# Minibinder design against a bacterial hydrogenase maturation protease

The target is a bacterial hydrogenase maturation protease: MASDRVRLLALGNDLLADDAFGLLVAREARSALPDLDVVDAAAGGLGLLDLVLDADRLIVVDTLASRTAAPGTIHVVRDGEMQVAYGPSPHYTGLWEVLALGRALGLAVPKDVVIIAVEAADCTTVGGSMHPAVRGAVPEVVRLIGDLTTGR

The starting binder is: MSKEKIEKRAALAMKLLEKLEKRYKNSNDPKDKRLRKIAKRIRRVLQKMLAGDDPEKKKEVEEDFKENPADQKAFDVILTIDFEKLLQ

Here is the predicted structure of the unmutated complex.
Amino acid sequence: MASDRVRLLALGNDLLADDAFGLLVAREARSALPDLDVVDAAAGGLGLLDLVLDADRLIVVDTLASRTAAPGTIHVVRDGEMQVAYGPSPHYTGLWEVLALGRALGLAVPKDVVIIAVEAADCTTVGGSMHPAVRGAVPEVVRLIGDLTTGR
Amino acid sequence: MSKEKIEKRAALAMKLLEKLEKRYKNSNDPKDKRLRKIAKRIRRVLQKMLAGDDPEKKKEVEEDFKENPADQKAFDVILTIDFEKLLQ
């Protein structure tokens, strides 16, 4: 009898200031939740397809520069919601389309998907530091991931 | 939707399916082989539809979907996808 396979897909680029947030979350989640299937990548669009297969539940972590909330604010994104970005699009852009495509092609895509998108101050400065409020969101995001993996 | 817009969407869909076929071109994984077969079948249906108002091609498309009914659902989804989000 197979149990639900939960995957954390952490998206980011550790060269680009706050864009490293997902990768930091992945590192902390591996430590705090050692049985969790954790994948990190700097992928987007069609490149997400291989990263989402064969999981039953998918938790995605990324940043978003919406300019509608303070840096570090946690957004929970479901059901194909689009967020307006004032800078580069989030790495999860195209995820809902990839999932729809995978289902249409008969691939084993997750049936339960949640995106945790943290408001960023700067995702473009090469070699830049992570904003303290963004870094400060890491413990809360890891706690939320833990809750989601237990079905809470 | 105008004929020009439909033709543009079909061309983008064919690009997407070609990328999928190439991405899994040399994989021996049974899931990847099935994906390639489905992608190729749908791309061929798109080619037949882009042949204009040819009645013979329209009949062939109808028979293709009767032979592989799941392809109809895949075809409908593929025509509605936001290709700009996928083809970056």

All structures and outcomes described here are computed predictions, not experimental measurements.

## 1. K19F/K31R/L35I

This candidate comes out ahead of the starting binder in the prediction and becomes the parent. In binder helix 1, K19 only grazes the target's L46, whereas F19 rests against it. In helix 2, R31 keeps the lysine's salt bridge to target D54 and also lies against L53 and L107, while I35 touches L107 as the leucine did. Arginine plausibly suits a spot where an acid borders exposed leucines, since it offers both a charge and a broad surface, but the three mutations share the credit.

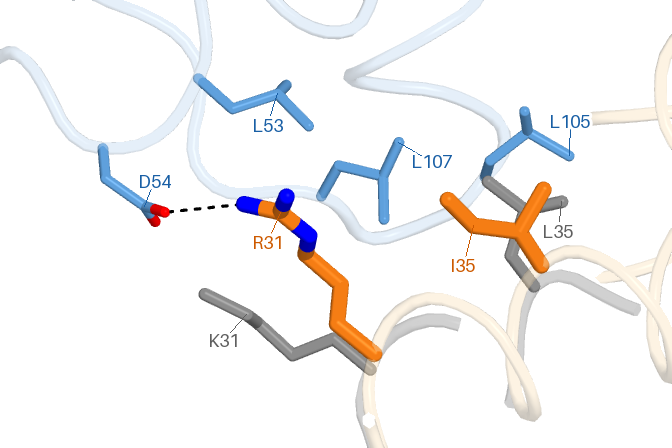
K31R and L35I beside target L53, D54, L105 and L107, with old side chains in gray, new ones in orange and target residues in blue. Each close-up shows one of several predicted models, with close polar atoms joined by dashes; the discussion ignores those that don't recur across predictions.

## 2. L16M/F19Y/R34H

Predicted affinity decreases, and the parent is kept. In helix 1, M16 reaches target L101 as well as L46, and Y19 sits on L46 much as the phenylalanine does. In helix 2, H34 forms a hydrogen bond to the backbone of target L105, where the arginine only brushed G106 and L107. Binder D82 also loses its contact with the like-charged target E97. These changes look benign or even favorable, so the contacts do not explain the decline.

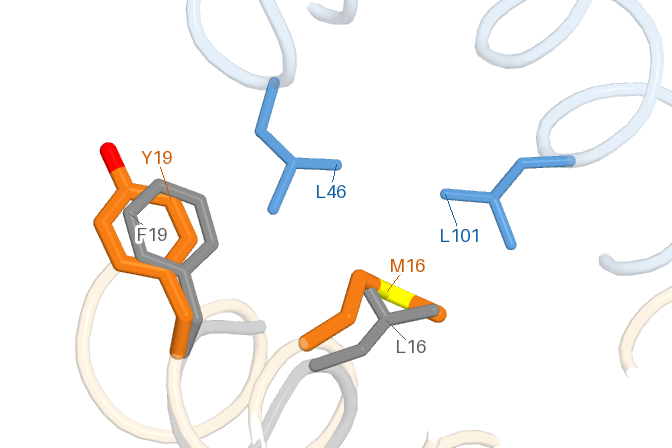
L16M and F19Y, shown with target L46 and L101.

## 3. M14L/D29R/I81L

Predicted affinity is higher, and all three mutations are carried forward. Binder positions 14 and 29 have no stable contact with the target before or after. In the loop following helix 4, L81 keeps the isoleucine's contact with target E97 and extends to L101. Elsewhere, binder R31 gains a salt bridge to D50, while K85 loses its bridge to E97. Better coverage of L101 could be responsible, as could the more positive charge near an acidic stretch of the target.

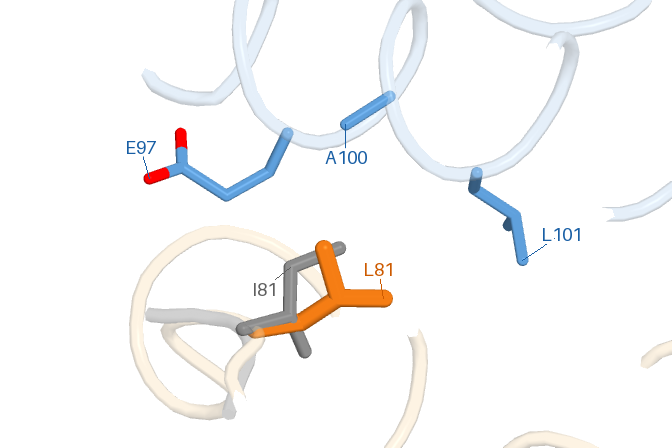
I81L, shown with target E97, A100 and L101.

## 4. R34Q/K85S/L86I

The combination is predicted to be harmless but brings no gain, so the parent stays. Like the arginine, Q34 hydrogen-bonds to the backbone of target G106, and it adds a bond to that of L105. In helix 5, S85 trades the lysine's contacts with T93 and G94 for a hydrogen bond to E97. I86 preserves the main-chain hydrogen bond to target L46 and stays against E97 and V98, now touching L46 too, while binder L81 slips off L101. Gains and losses may simply cancel.

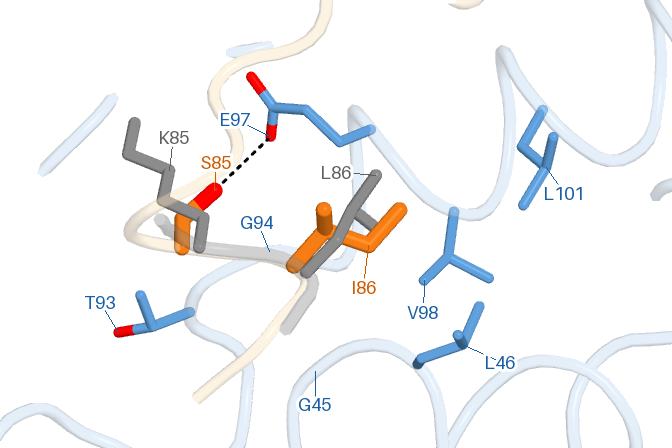
L86I and K85S, shown with target G45, L46, T93, G94, E97, V98 and L101.

## 5. R31L

Predicted affinity falls sharply, and the mutation is dropped. The parent's R31 forms salt bridges with target D50 and D54 while lying across L53 and L107. Leucine retains only the L53 contact. With just one mutation in play, this is direct evidence that the position matters, and the likely reason is that a short, uncharged side chain leaves the aspartates without this partner and no longer reaches L107.

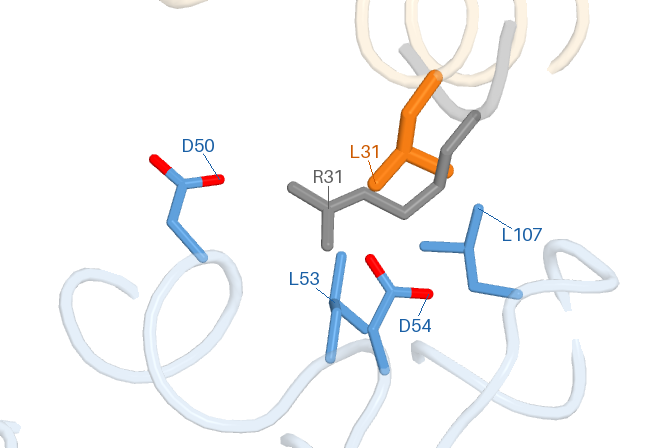
R31L, shown with target D50, L53, D54 and L107.

## 6. R23H/Y24K

The candidate comes out level with the parent in the prediction and is not adopted. Both helix 1 residues face target D50, and they effectively swap roles: position 23 goes from a salt bridge to a hydrogen bond, and position 24 from a hydrogen bond and ring contact to a salt bridge. Binder R31 also loses its bridge to D50. That aspartate appears to accept different arrangements of positive charge and hydrogen-bond donors.

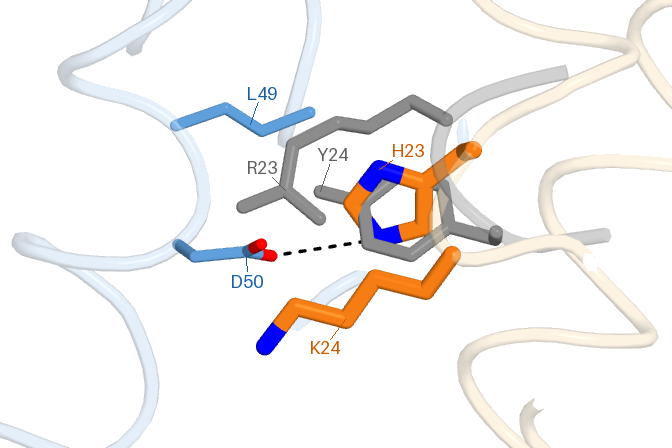
Y24K and R23H, shown with target L49 and D50.

## 7. I35Y/A74E/L86V

These mutations are predicted to diminish binding greatly and are discarded. The complex cannot be modelled reliably, so only the parent's contacts offer clues. There, I35 touches target L107, A74 in helix 4 sits against A104, and L86 lies on E97 and V98. Tyrosine may be too bulky, glutamate puts a charge at a close nonpolar contact, and valine shortens the reach toward V98. Any of these could be at fault.

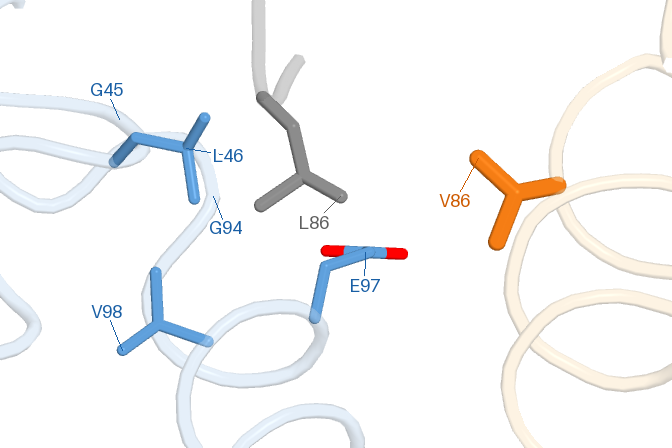
L86V laid onto the parent's pose, with target G45, L46, G94, E97 and V98.

## 8. F19Q/R23I/D82V

Predicted affinity is much lower, with no dependable binding geometry, and the parent is retained. The mutations remove the F19 ring from target L46, the R23 salt bridge from D50, and the loop residue D82 from beside E97. Relieving that last repulsion ought to help, although the aspartate might also shape the binder's loop. Isoleucine at 23 is a reasonable suspect because, unlike arginine or histidine, it offers D50 no polar partner, but it is not tested alone.

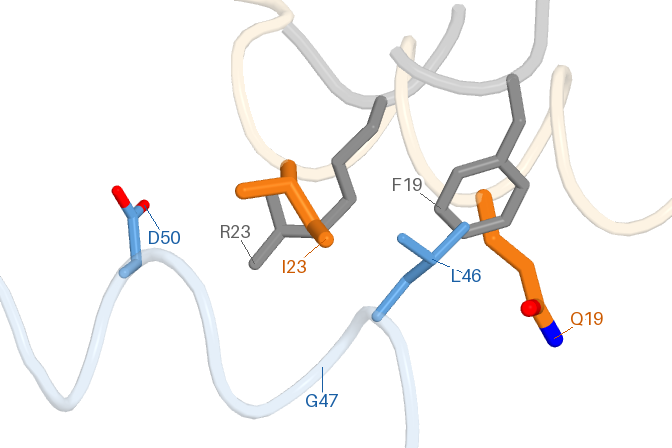
R23I and F19Q, shown with target L46, G47 and D50.

## 9. F75L

This mutation is predicted to be helpful, and the candidate becomes the parent. Neither phenylalanine nor leucine at this helix 4 position makes a lasting contact with the target. The difference at the interface lies elsewhere, with binder L20 regaining the contact with target L46 that it had in the starting design. The effect is presumably indirect, perhaps a small adjustment in how the binder's helices settle together.

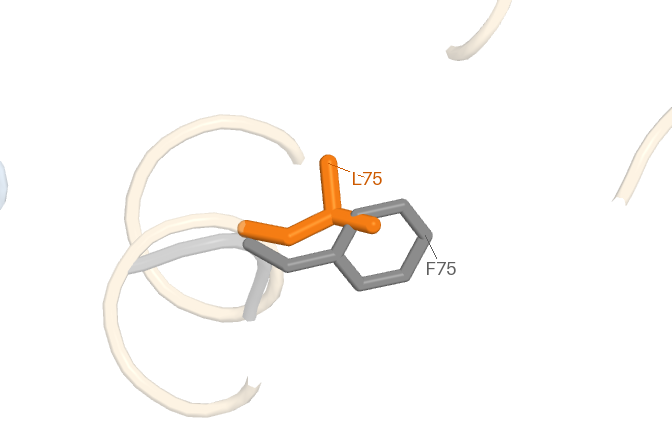
F75L, with no target residue close enough to be drawn.

## 10. A74S

The candidate comes out behind in the prediction and is set aside. Serine keeps the alanine's contact with target A104 and adds a hydrogen bond to its backbone, so the extra bond evidently does not pay for the change. A hydroxyl at a snug nonpolar contact must shed water, and serine favors a helix less than alanine does. Either cost could account for the result.

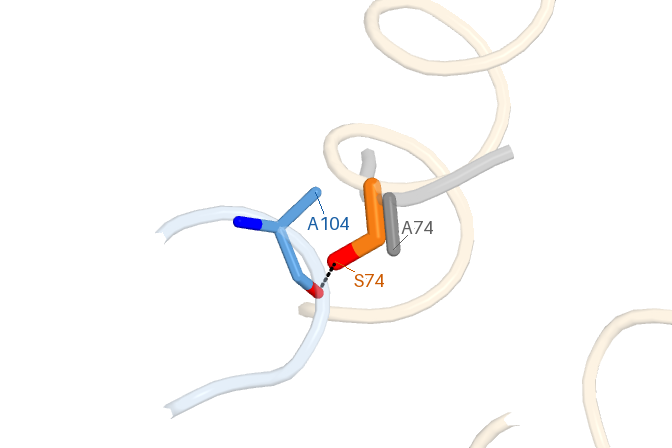
A74S, shown with target A104.

## 11. F19K

Predicted affinity is essentially unchanged, and the parent stands. Restoring the original lysine reduces the contact with target L46 to a glancing one, while binder R23 picks up a hydrogen bond to the backbone of G47. The aromatic ring therefore seems dispensable here, possibly because binder L16 and L20 already cover L46. This hints that the first candidate's gain came from its helix 2 mutations.

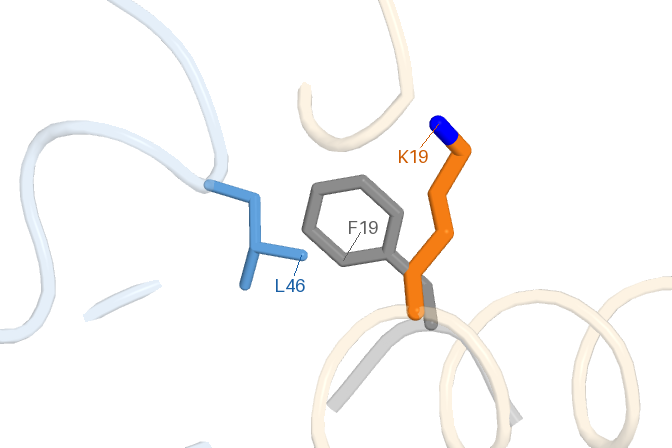
F19K, shown with target L46.

## 12. D32G/I38L/A74S

This set is predicted to be very harmful and is not kept. G32 removes an aspartate that sits unfavorably close to target D50, L38 touches L105 just as the isoleucine does, and S74 again bonds to the backbone of A104. The drop exceeds that for A74S alone, which implicates the helix 2 mutations. The contacts show no obvious defect, but glycine may destabilize that helix enough to outweigh the relief of charge repulsion.

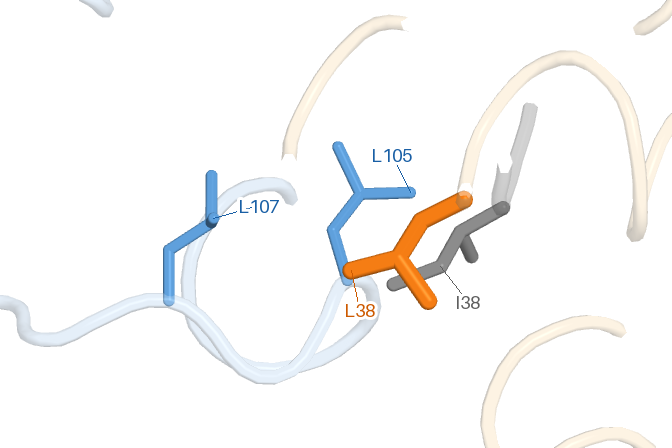
I38L, shown with target L105 and L107.

## 13. A74S/F83L

Predicted affinity decreases steeply, so the parent remains. S74 makes the same contact and backbone hydrogen bond with target A104 as before, and position 83 in helix 5 has no persistent target contact with either side chain. Since A74S alone costs less, F83L seems to add to the damage, at least in this combination. The phenylalanine may support helix 5 from within the binder, holding K85 and L86 in place.

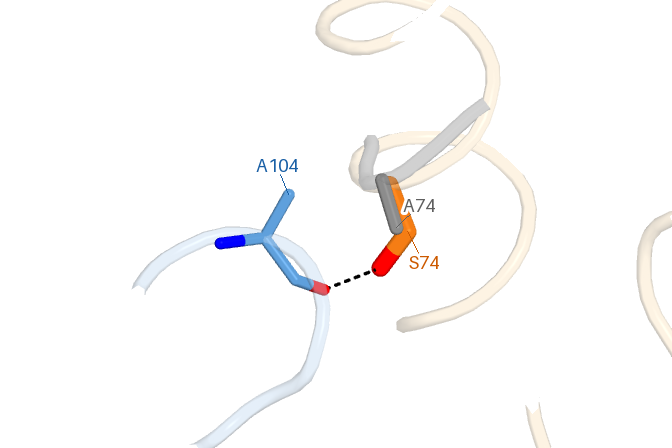
A74S, shown with target A104.

## 14. L20Q/I35V/I78K

The candidate comes out far behind in the prediction and is abandoned. No trustworthy complex emerges. In the parent, L20, I35 and I78 meet the target leucines L46, L107 and L101, respectively. Glutamine and lysine would bring polar groups against this greasy surface, and valine would cover less of it. Disruption of the hydrophobic center of the interface is the natural reading, though the individual effects cannot be separated.

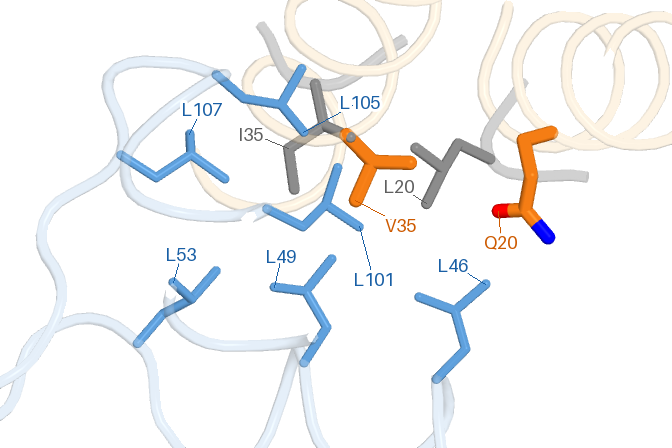
L20Q and I35V laid onto the parent's pose, with target L46, L49, L53, L101, L105 and L107.

## 15. L17M/F19K

The pair is predicted to boost binding and is carried forward as the new parent. K19 again only skims target L46, and position 17 in helix 1 makes no regular target contact as leucine or methionine. Binder I38 actually loses its contact with L105, so the interface does not explain the gain. F19K alone is neutral on the same parent, which points to L17M, by itself or together with the lysine, perhaps acting through the binder's internal packing.

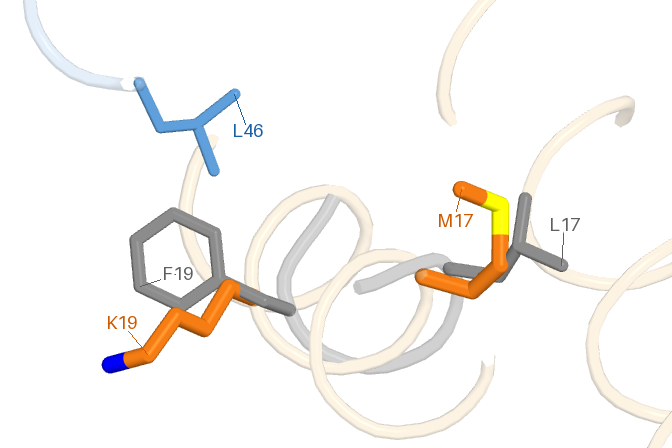
F19K and L17M, shown with target L46.

## 16. R34K/L81R/L86Y

Predicted affinity is far lower, and the parent is unchanged. K34 gains a hydrogen bond to the backbone of target G106, but R81 gives up E97 and L101 and touches A100 instead. Y86 lies against G45, G94 and E97 and hydrogen-bonds to the latter two, yet it loses the main-chain bond to L46 and the contact with V98. Binder F83 now meets E97 and L101, suggesting that helix 5 has shifted. The new polar contacts probably fail to replace the fit of the two leucines.

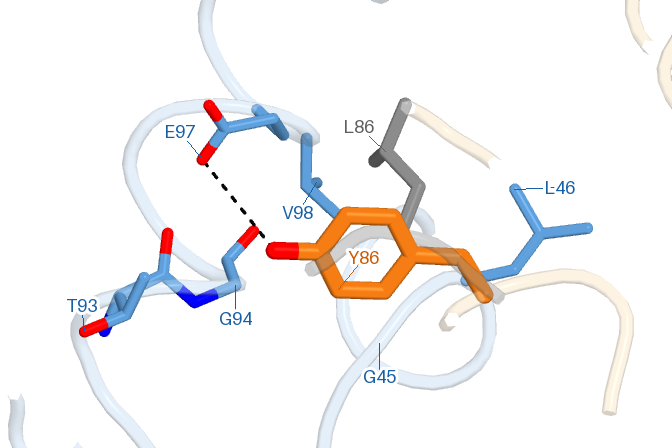
L86Y, shown with target G45, L46, T93, G94, E97 and V98.

## The final design

The best design overall is candidate 15, which comes out far ahead of the start in the prediction and has a confidently modelled interface. It carries M14L/L17M/D29R/K31R/L35I/F75L/I81L, with position 19 back at its original lysine.

Its sequence is: MSKEKIEKRAALALKLMEKLEKRYKNSNRPRDKRIRKIAKRIRRVLQKMLAGDDPEKKKEVEEDFKENPADQKALDVILTLDFEKLLQ

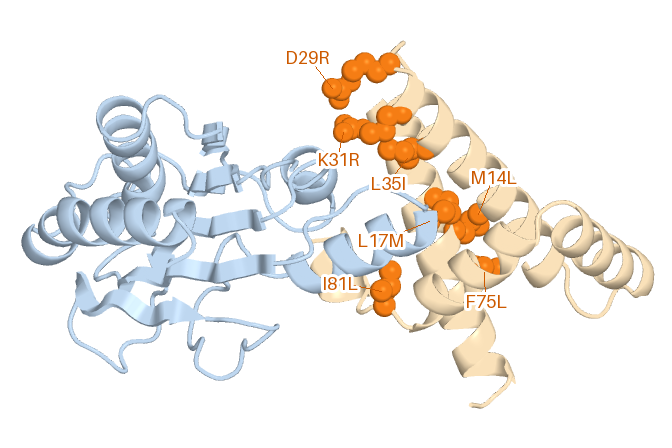
The final complex, with the target in pale blue, the binder in pale orange and side chains that differ from the start as orange spheres.

## What this target wants

The predictions favor a hydrophobic center with polar partners along its acidic edge. Binder L16, L20, I35, I78 and L81 cover the target leucines L46, L101 and L107, while V77 and A74 meet A104, where alanine at 74 is preferred to serine. At position 86, leucine or isoleucine lies against E97 and V98 and preserves the main-chain hydrogen bond to L46. The clearest side-chain preference is at 31, where arginine pairs with target D50 and D54 and also touches L53. Positions 23 and 24 do well with positive charges or hydrogen-bond donors for D50, and position 19 accepts lysine or phenylalanine.

The predictions disfavor removing the charge at 31, as well as combinations that bring polar or bulky groups into the aliphatic center or glycine into helix 2. Extra hydrogen bonds are no guarantee of higher predicted affinity, and the like-charged binder residues D32 and D82 persist in the best design. Positions without steady target contacts also deserve care, since the predictions favor leucine at 75 and, less directly, methionine at 17 and phenylalanine at 83.